Q: The target is a YwqK family antitoxin from a Bacteroidota toxin-antitoxin system: MKRALFLVSFLIIVSPSSWAQIKLLNNGIAEDLTYYENGNIMEKGYFKNGSKAGKWVEYYENQQRKSVKYYNENGEPIGKWTTWYENGQKWNSVSYENGKVEGAWTYWYKNGNKWHQLSYNNGQLQGDWAYWRKSGEKAGRGIYKVDTTKG

The starting minibinder has 83 residues: NEEEIEIFKEAIDALTFLIKHLEKQKEVDPQKITMDILDKNSEAAKMLKKFQEEIKKKGKMSKEEFIEELKKLIEEFKKKIKQ

Predicted starting complex, target first:
């Protein structure tokens, strides 16, 4: 097991036939770490069987969180995905159920006031949307009509 | 004036965001979409109302055709800002 982990590290730049001999090394789990030129972490996450899995975090160079995203073991989006501005205020947020956007997809200005909000049902844009001024005053809206003839 | 310019800028941003979300949809029915600028007397609100009436008159339209029409409206708004 320890030998297999060292071989994976040394094999990143060698031939595909050598990787084939040791690709059972990680039992399908790998950690992703990428770095800025200054040595700070840019991205941390995990793969399961070649797909993104679990919690994935991106950072700005100043080490504030840039995004948090979640994936199931098949690499599909799940849970609440959030991104932030460098000042720590939310930029946007969205939720996934069964790999599909569900509910509100909300965007904010850097001052913390809402900017845009759209509504989704089962991955489809449906229902109300709105946009606001930086002051917090609503400036416009739209509707994607729900098909009531199916009822 | 400056208020009208800001209303156009806000609308351009909103239409740009709408286009990005529409591009993610497999299919789009423009006849199910209504859009409203709450500054009802603004020139932008009047132009948007006219745009929606023209889309309604055209009937069936593909997603790609609708997005192109939205981009044209954005360009018209940009022209108003330059004046």
């Amino acid at each position: 097991m320890k030998r297999a982990l060292f071989l994976v590290s040394f094999l990143i730049i060698v031939s595909p036939s050598s990787w084939a001999q040791i690709k059972l090394l990680n039992n399908g789990i790998a950690e992703d770490l990428t770095y800025y030129e200054n040595g700070n972490i840019m991205e941390k996450g995990y793969f399961k069987n070649g797909s993104k899995a679990g919690k994935w975090v991106e950072y700005y160079e100043n080490q504030q969180r840039k995004s948090v995203k979640y994936y199931n073991e098949n690499g599909e989006p799940i849970g609440k995905w959030t991104t932030w501005y460098e000042n720590g205020q939310k930029w946007n947020s969205v939720s996934y159920e069964n790999g599909k956007v569900e509910g509100a997809w909300t965007y904010w200005y850097k001052n913390g006031n809402k900017w845009h909000q759209l509504s989704y049902n089962n991955g489809q844009l449906q229902g109300d949307w709105a946009y606001w001024r930086k002051s917090g005053e609503k400036a416009g809206r739209g509707i994607y009509k729900v098909d009531t003839t199916k009822g | 004036n400056e208020e009208e310019i800001e209303i156009f800028k806000e609308a351009i941003d909103a239409l740009t965001f709408l286009i990005k979300h529409l591009e993610k949809q497999k299919e789009v029915d423009p006849q199910k979409i209504t859009m409203d600028i709450l500054d009802k007397n603004s020139e932008a609100a009047k132009m948007l109302k006219k745009f929606q009436e023209e889309i309604k008159k055209k009937g069936k339209m593909s997603k790609e055709e609708f997005i192109e029409e939205l981009k044209k409206l954005i360009e018209e708004f940009k022209k108003k800002i330059k004046q």

Where do they meet?

A: The binder's first helix lies against a target sheet rich in aromatics, including Trp105, Tyr107, Trp129 and Tyr131. Its strand pairs with the target's backbone around Arg141 and Ile143. Residues numbered above 100 are the target's; the others are the binder's. All structures and changes in binding here are predictions, not measurements.

Q: The best design so far serves as the reference. How does p.Thr34Glu/p.Leu73Ala compare with the start?

A: It scores above it and becomes the reference. On the strand, Glu34 keeps threonine's backbone hydrogen bond to Ile143, while its longer side chain packs against Ile143 and Lys145 and forms a salt bridge with the lysine. That may help, though position 73, off the interface in helix 3, could also contribute.

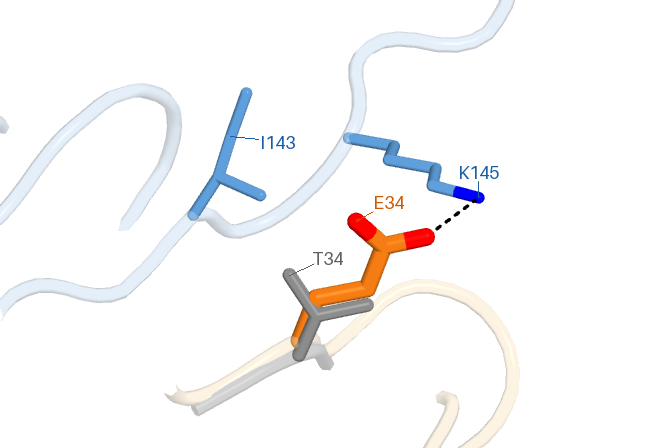
p.Thr34Glu beside Ile143 and Lys145, with the old side chain gray, the new one orange and target residues blue. Throughout, dashed lines are the polar contacts of just the one model drawn; some don't hold up in repeat predictions, and the text doesn't count them.

Q: What about p.Lys32Ile/p.Met35Ile?

A: Computed binding goes down. In the loop before the strand, Ile32 holds on to Lys145 but gives up lysine's salt bridge with Asp147 and its packing against Tyr144. Ile35 touches Trp129 as methionine does, so position 32 is the likelier cause.

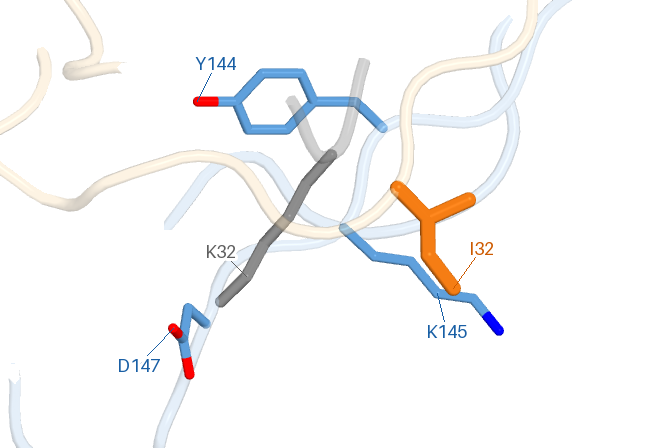
p.Lys32Ile with Tyr144, Lys145 and Asp147.

Q: And p.Phe17Tyr/p.Asp36Leu?

A: The predicted effect is strongly negative, and no reliable complex emerges. In the reference, Phe17 rests against Tyr107, Trp115 and His116, and Asp36 bonds to Arg141 through the backbone. An added hydroxyl might fit poorly among those rings, but this trial cannot separate the mutations.

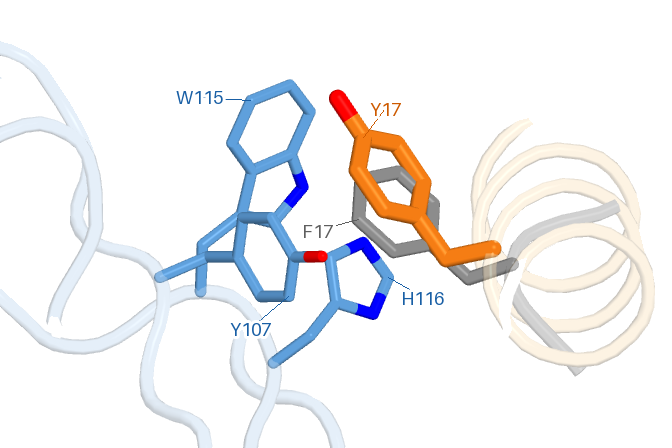
p.Phe17Tyr with Tyr107, Trp115 and His116.

Q: What does p.Ile19Val/p.Ile74Lys do?

A: It is expected to enhance affinity and is carried forward. Neither position, in helices 1 and 3, has a lasting target contact. Elsewhere, Leu15 gains Trp129, Leu18 gains Leu125 and Glu3 pairs with Arg133, while Asp13 and Phe17 lose Trp115 and Asp13 also loses His116. Helix 1 may be settling differently.

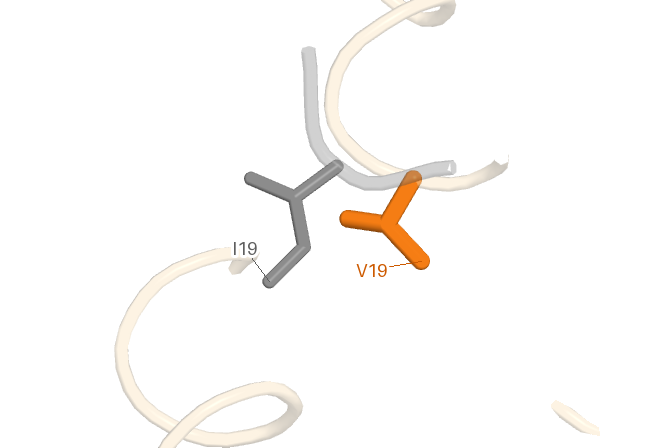
p.Ile19Val, with no target residue close enough to draw.

Q: How does p.Ile33Glu/p.Leu38Val fare?

A: It scores far below the reference. Leu38, just past the strand, covers Lys138 through Arg141; the shorter valine packs only against Ala139. Glu33 still touches Tyr144, but puts a charge where a hydrophobic side chain meets the ring. Either could be costly.

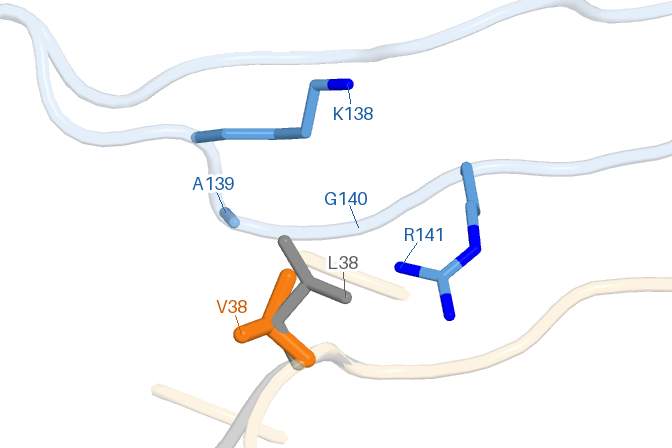
p.Leu38Val with Lys138, Ala139, Gly140 and Arg141.

Q: What happens with p.Glu3Arg/p.Leu22Val?

A: Computed binding drops sharply. Arg3 replaces the salt bridge to Arg133 with a positive charge that probably repels it. Just beyond helix 1, Val22 loses leucine's contacts with Leu125 and Tyr144, and the packing of Leu15 and Leu18 disappears too.

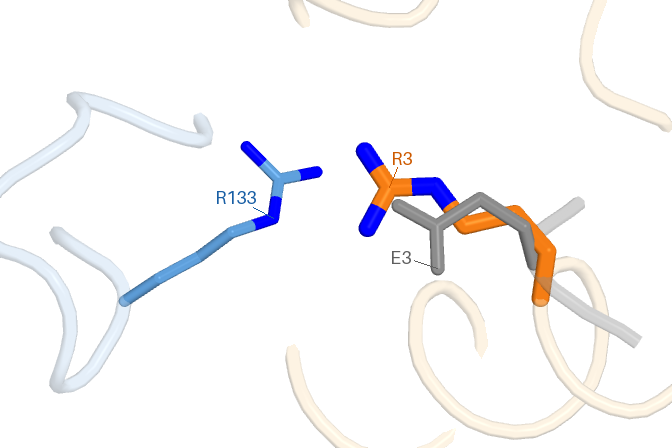
p.Glu3Arg with Arg133.

Q: And p.Gln25Leu/p.Glu34Ala?

A: A large loss of affinity is expected, and the binder finds no dependable placement. Leucine cannot make the hydrogen bond from loop residue Gln25 to Tyr144. Alanine lacks the reach and charge that Glu34 offers Ile143 and Lys145.

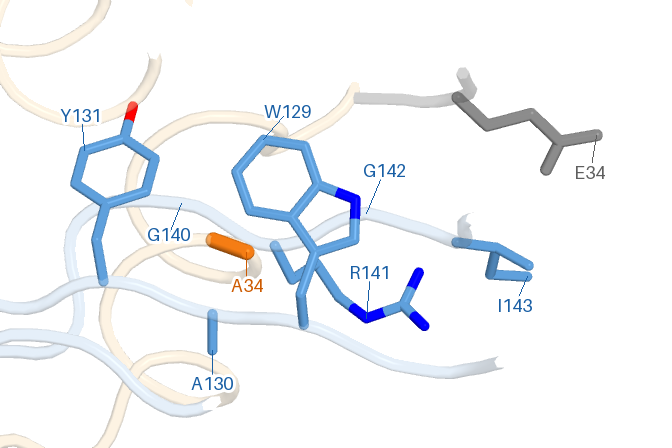
p.Glu34Ala laid onto the reference pose, with nearby residues including Trp129, Arg141 and Ile143.

Q: What about p.Glu6Gln/p.Gln25Trp?

A: This scores far below the reference, with the pose uncertain. Glu6 only grazes Arg133, so suspicion falls on position 25, where a bulky ring replaces the flexible amide that bonds to Tyr144.

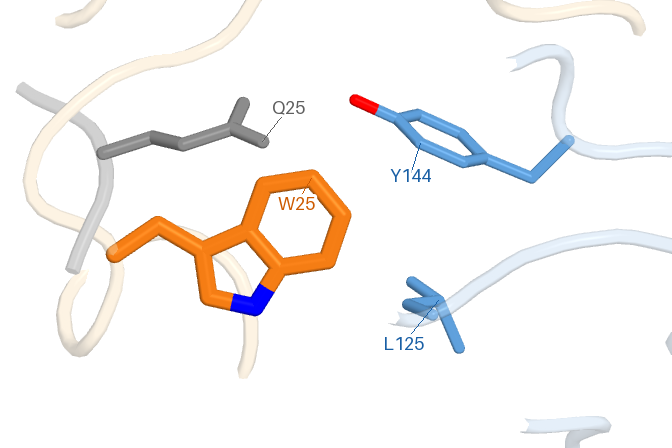
p.Gln25Trp laid onto the reference pose, with Leu125 and Tyr144.

Q: How does p.Asp36Leu/p.Ile37Gln change things?

A: The predicted effect is negative. Leu36 keeps the backbone bond to Arg141 and packs against it. Gln37 hydrogen-bonds to Tyr131 and the backbone of Ala139, which isoleucine only brushes. Elsewhere Glu3 loses Arg133, but the local gains leave the decline unexplained. Since a pose survives with Leu36, Tyr17 looks more responsible for the earlier loss of one.

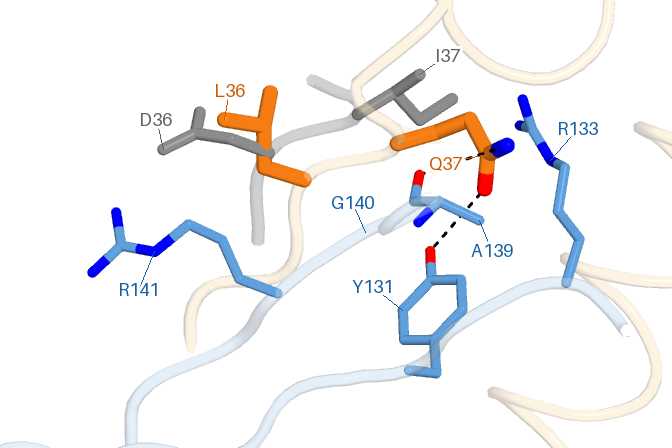
p.Asp36Leu/p.Ile37Gln with residues including Tyr131, Ala139 and Arg141.

Q: And p.Gln25Val/p.Leu38Val?

A: Computed binding goes down steeply, leaving no trustworthy pose. Valine cannot hydrogen-bond to Tyr144 from position 25, and offers less surface than leucine at 38. The earlier Val38 variant retains a pose, which again points toward Gln25.

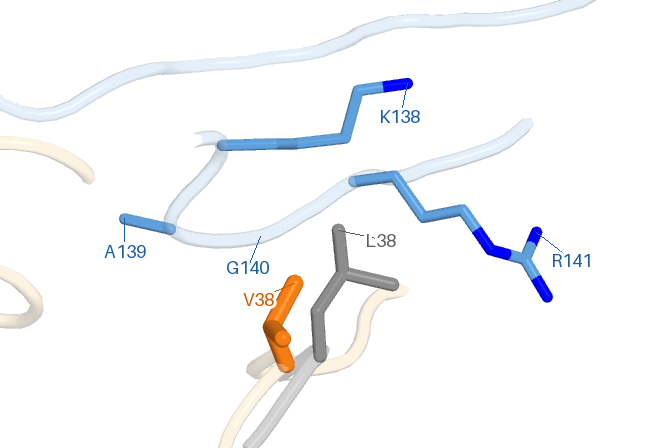
p.Leu38Val beside the stretch from Lys138 to Arg141.

Q: What does p.Glu34Met/p.Ile37Val do?

A: It scores about level with the reference, which stays. Met34 keeps the backbone bond to Ile143 and packs against Lys145 without a salt bridge, so that charge pair seems dispensable. Val37 is as peripheral as isoleucine, and Asp39 replaces Glu3 as a partner for Arg133.

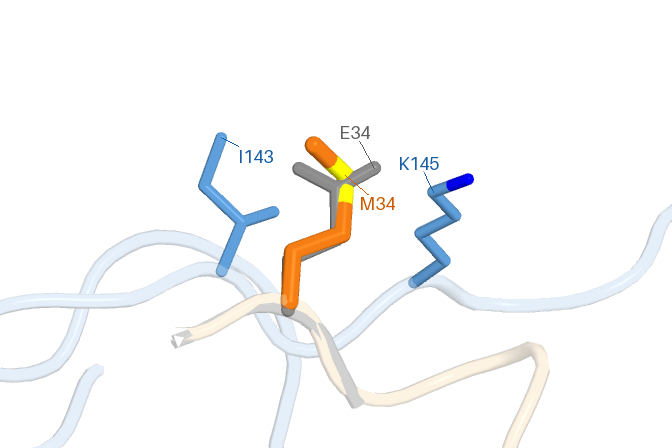
p.Glu34Met with Ile143 and Lys145.

Q: What about p.Glu3Ser/p.Ala14Leu?

A: It is expected to reduce affinity greatly. Ser3 gives up Arg133. Leu14 touches Trp129 as well as alanine's partner Tyr131, but Leu15 and Leu18 lose their packing. The larger side chain may wedge the helix away from the sheet.

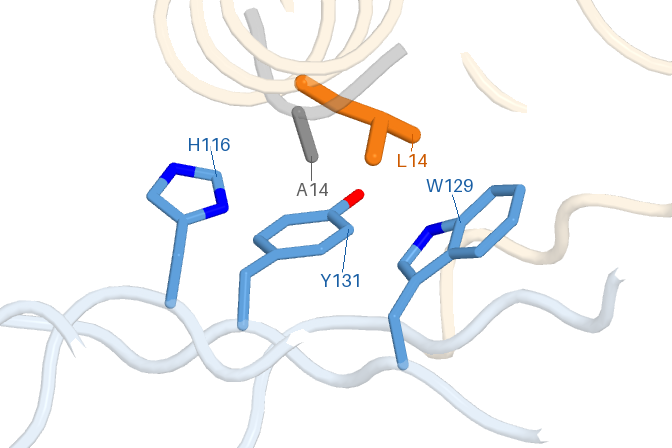
p.Ala14Leu with His116, Trp129 and Tyr131.

Q: How does p.Leu15Ile/p.Gln31Asn fare?

A: It scores below the reference. Ile15 loses leucine's contact with Trp129, perhaps because it branches closer to the helix backbone, and Leu18 slips off Leu125. Loop position 31 hardly reaches Lys145 with either amide.

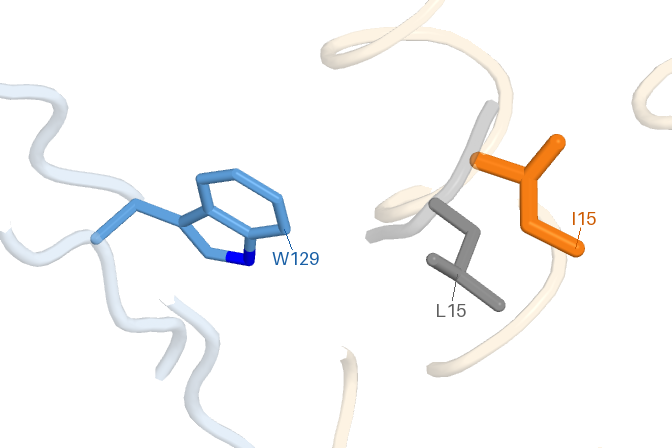
p.Leu15Ile with Trp129.

Q: And p.Ala11Gly/p.Glu34Asp?

A: Computed binding falls. Asp34 keeps the Lys145 salt bridge and the backbone bond but loses glutamate's packing, suggesting that reach matters more than charge. Position 11 stays at the fringe of Tyr131, though glycine could loosen helix 1, where Leu15 and Leu18 lose contacts.

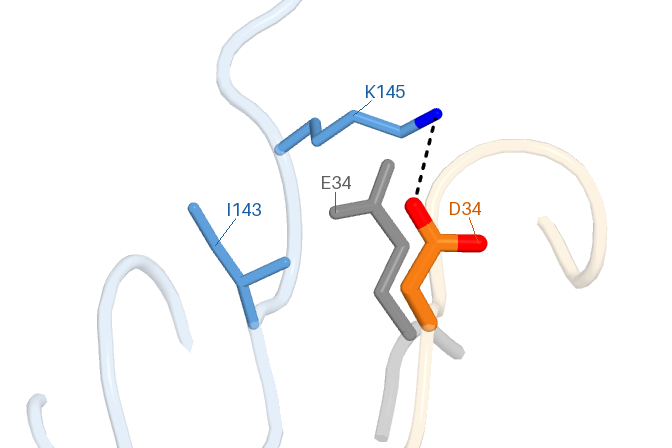
p.Glu34Asp with Ile143 and Lys145.

Q: What happens with p.Glu10Gln/p.Gln25Lys?

A: The predicted effect is heavily negative, with no credible docking. Neutral Gln10 cannot keep glutamate's salt bridge to Arg133, and Lys25 swaps the amide facing Tyr144 for a charged amine. Both are plausible causes.

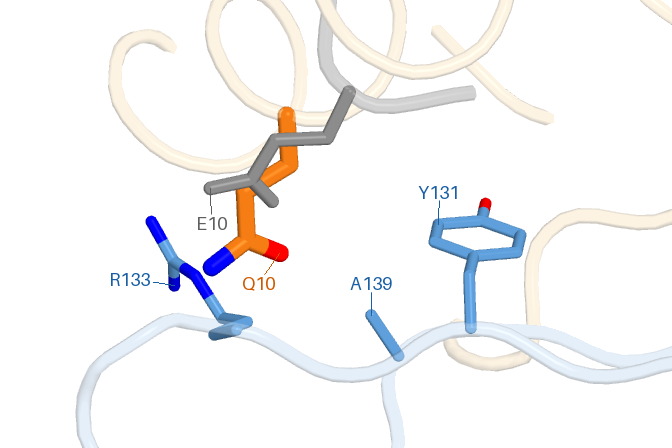
p.Glu10Gln laid onto the reference pose, with Tyr131, Arg133 and Ala139.

Q: What about p.His21Arg/p.Met35Thr?

A: It scores well below the reference. His21 nestles against Trp105, Tyr107 and Leu118, hydrogen-bonding to Tyr107 and Tyr120. Arginine keeps only the Tyr107 bond, suggesting that the pocket suits a compact polar ring. The smaller Thr35 also loses Tyr131, though it retains Trp129.

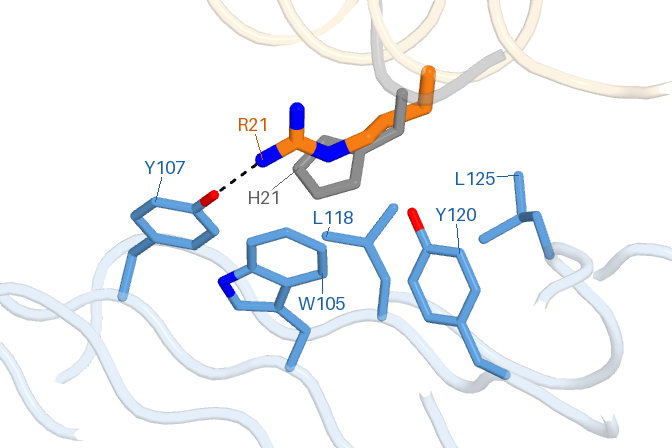
p.His21Arg with Trp105, Tyr107, Leu118, Tyr120 and Leu125.

Q: And p.Leu22Ala/p.Met35Ile?

A: Computed binding goes up, making this the reference. Ala22 loses Tyr144 but keeps Leu125, which Val22 does not. Ile35 preserves methionine's packing against Trp129 and Tyr131, and its branched shape suits a strand. Ala14 gains Trp129, and Asp39 takes over Arg133 from Glu3. Ile35 also appears in a lower-scoring pair, so neither mutation earns sole credit.

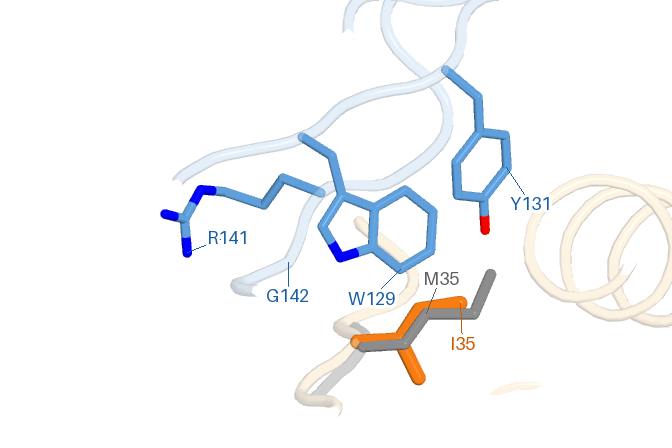
p.Met35Ile with Trp129, Tyr131, Arg141 and Gly142.

Q: How does p.Ile33Asn/p.Lys60Gln fare?

A: Affinity is expected to fall substantially. Gln60 removes a positive charge near Lys150, which should be harmless. Asn33 still touches Tyr144, but Glu34 loses a backbone hydrogen bond to Trp129 and Asp39 loses Arg133. As with Glu33, a polar side chain may unsettle the strand.

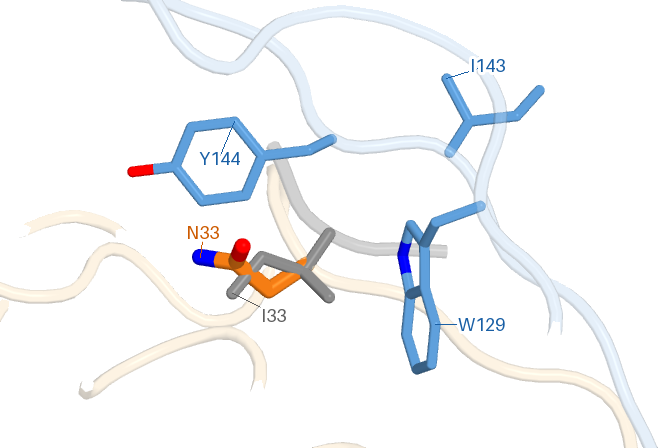
p.Ile33Asn with Trp129, Ile143 and Tyr144.

Q: What does p.Lys32Arg/p.Glu34Arg do?

A: The predicted effect is roughly neutral, and the reference stands. Arg32 keeps its contacts with Lys145 and adds a salt bridge to Asp147. Arg34 retains the backbone bonds and Ile143 packing, but sits near the like-charged Arg141. Gain and penalty may cancel.

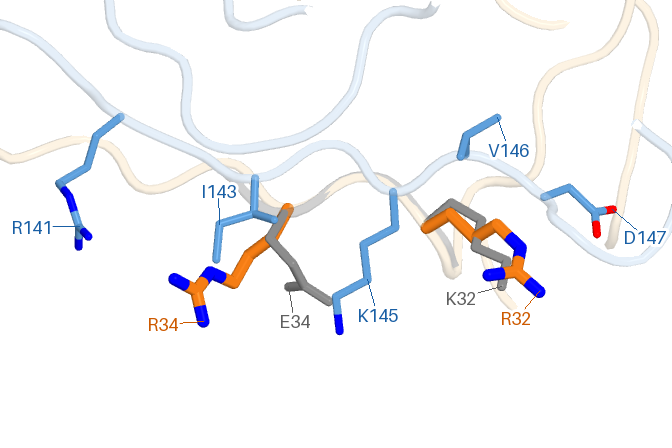
p.Lys32Arg/p.Glu34Arg with residues including Arg141, Ile143, Lys145 and Asp147.

Q: Which design is best overall?

A: The one carrying p.Ile19Val/p.Leu22Ala/p.Thr34Glu/p.Met35Ile/p.Leu73Ala/p.Ile74Lys, which scores far above the start and has a confidently predicted interface: NEEEIEIFKEAIDALTFLVKHAEKQKEVDPQKIEIDILDKNSEAAKMLKKFQEEIKKKGKMSKEEFIEELKKAKEEFKKKIKQ

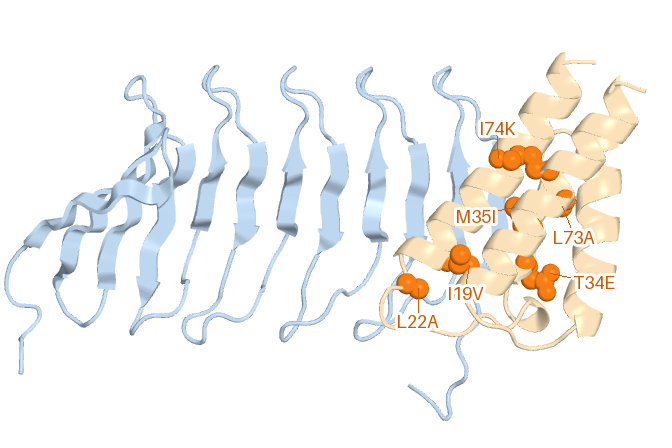
The final complex, with the target pale blue, the binder pale orange and changed side chains as orange spheres.

Q: What does this target want from a binder?

A: The predictions favor a helix seated closely on the aromatic sheet: small Ala14 and hydrophobic Leu15 and Leu18 around Trp129, Phe17 against Tyr107, and His21 hydrogen-bonded to Tyr107 and Tyr120. Beyond it, Gln25 supplies an amide for Tyr144, while Glu10 and Asp39 offer negative charge to Arg133.

They also favor backbone pairing along the target's edge, from Ala139 to Lys145. That goes with a long basic residue at 32, hydrophobic side chains at 33 and 35, and leucine at 38. Position 34 tolerates long side chains of varied charge.

Because the mutations come in pairs, the cautions are inferences: avoid replacing Gln25 or His21, enlarging Ala14, shortening Leu38, making position 33 polar, or placing positive charge near Arg133.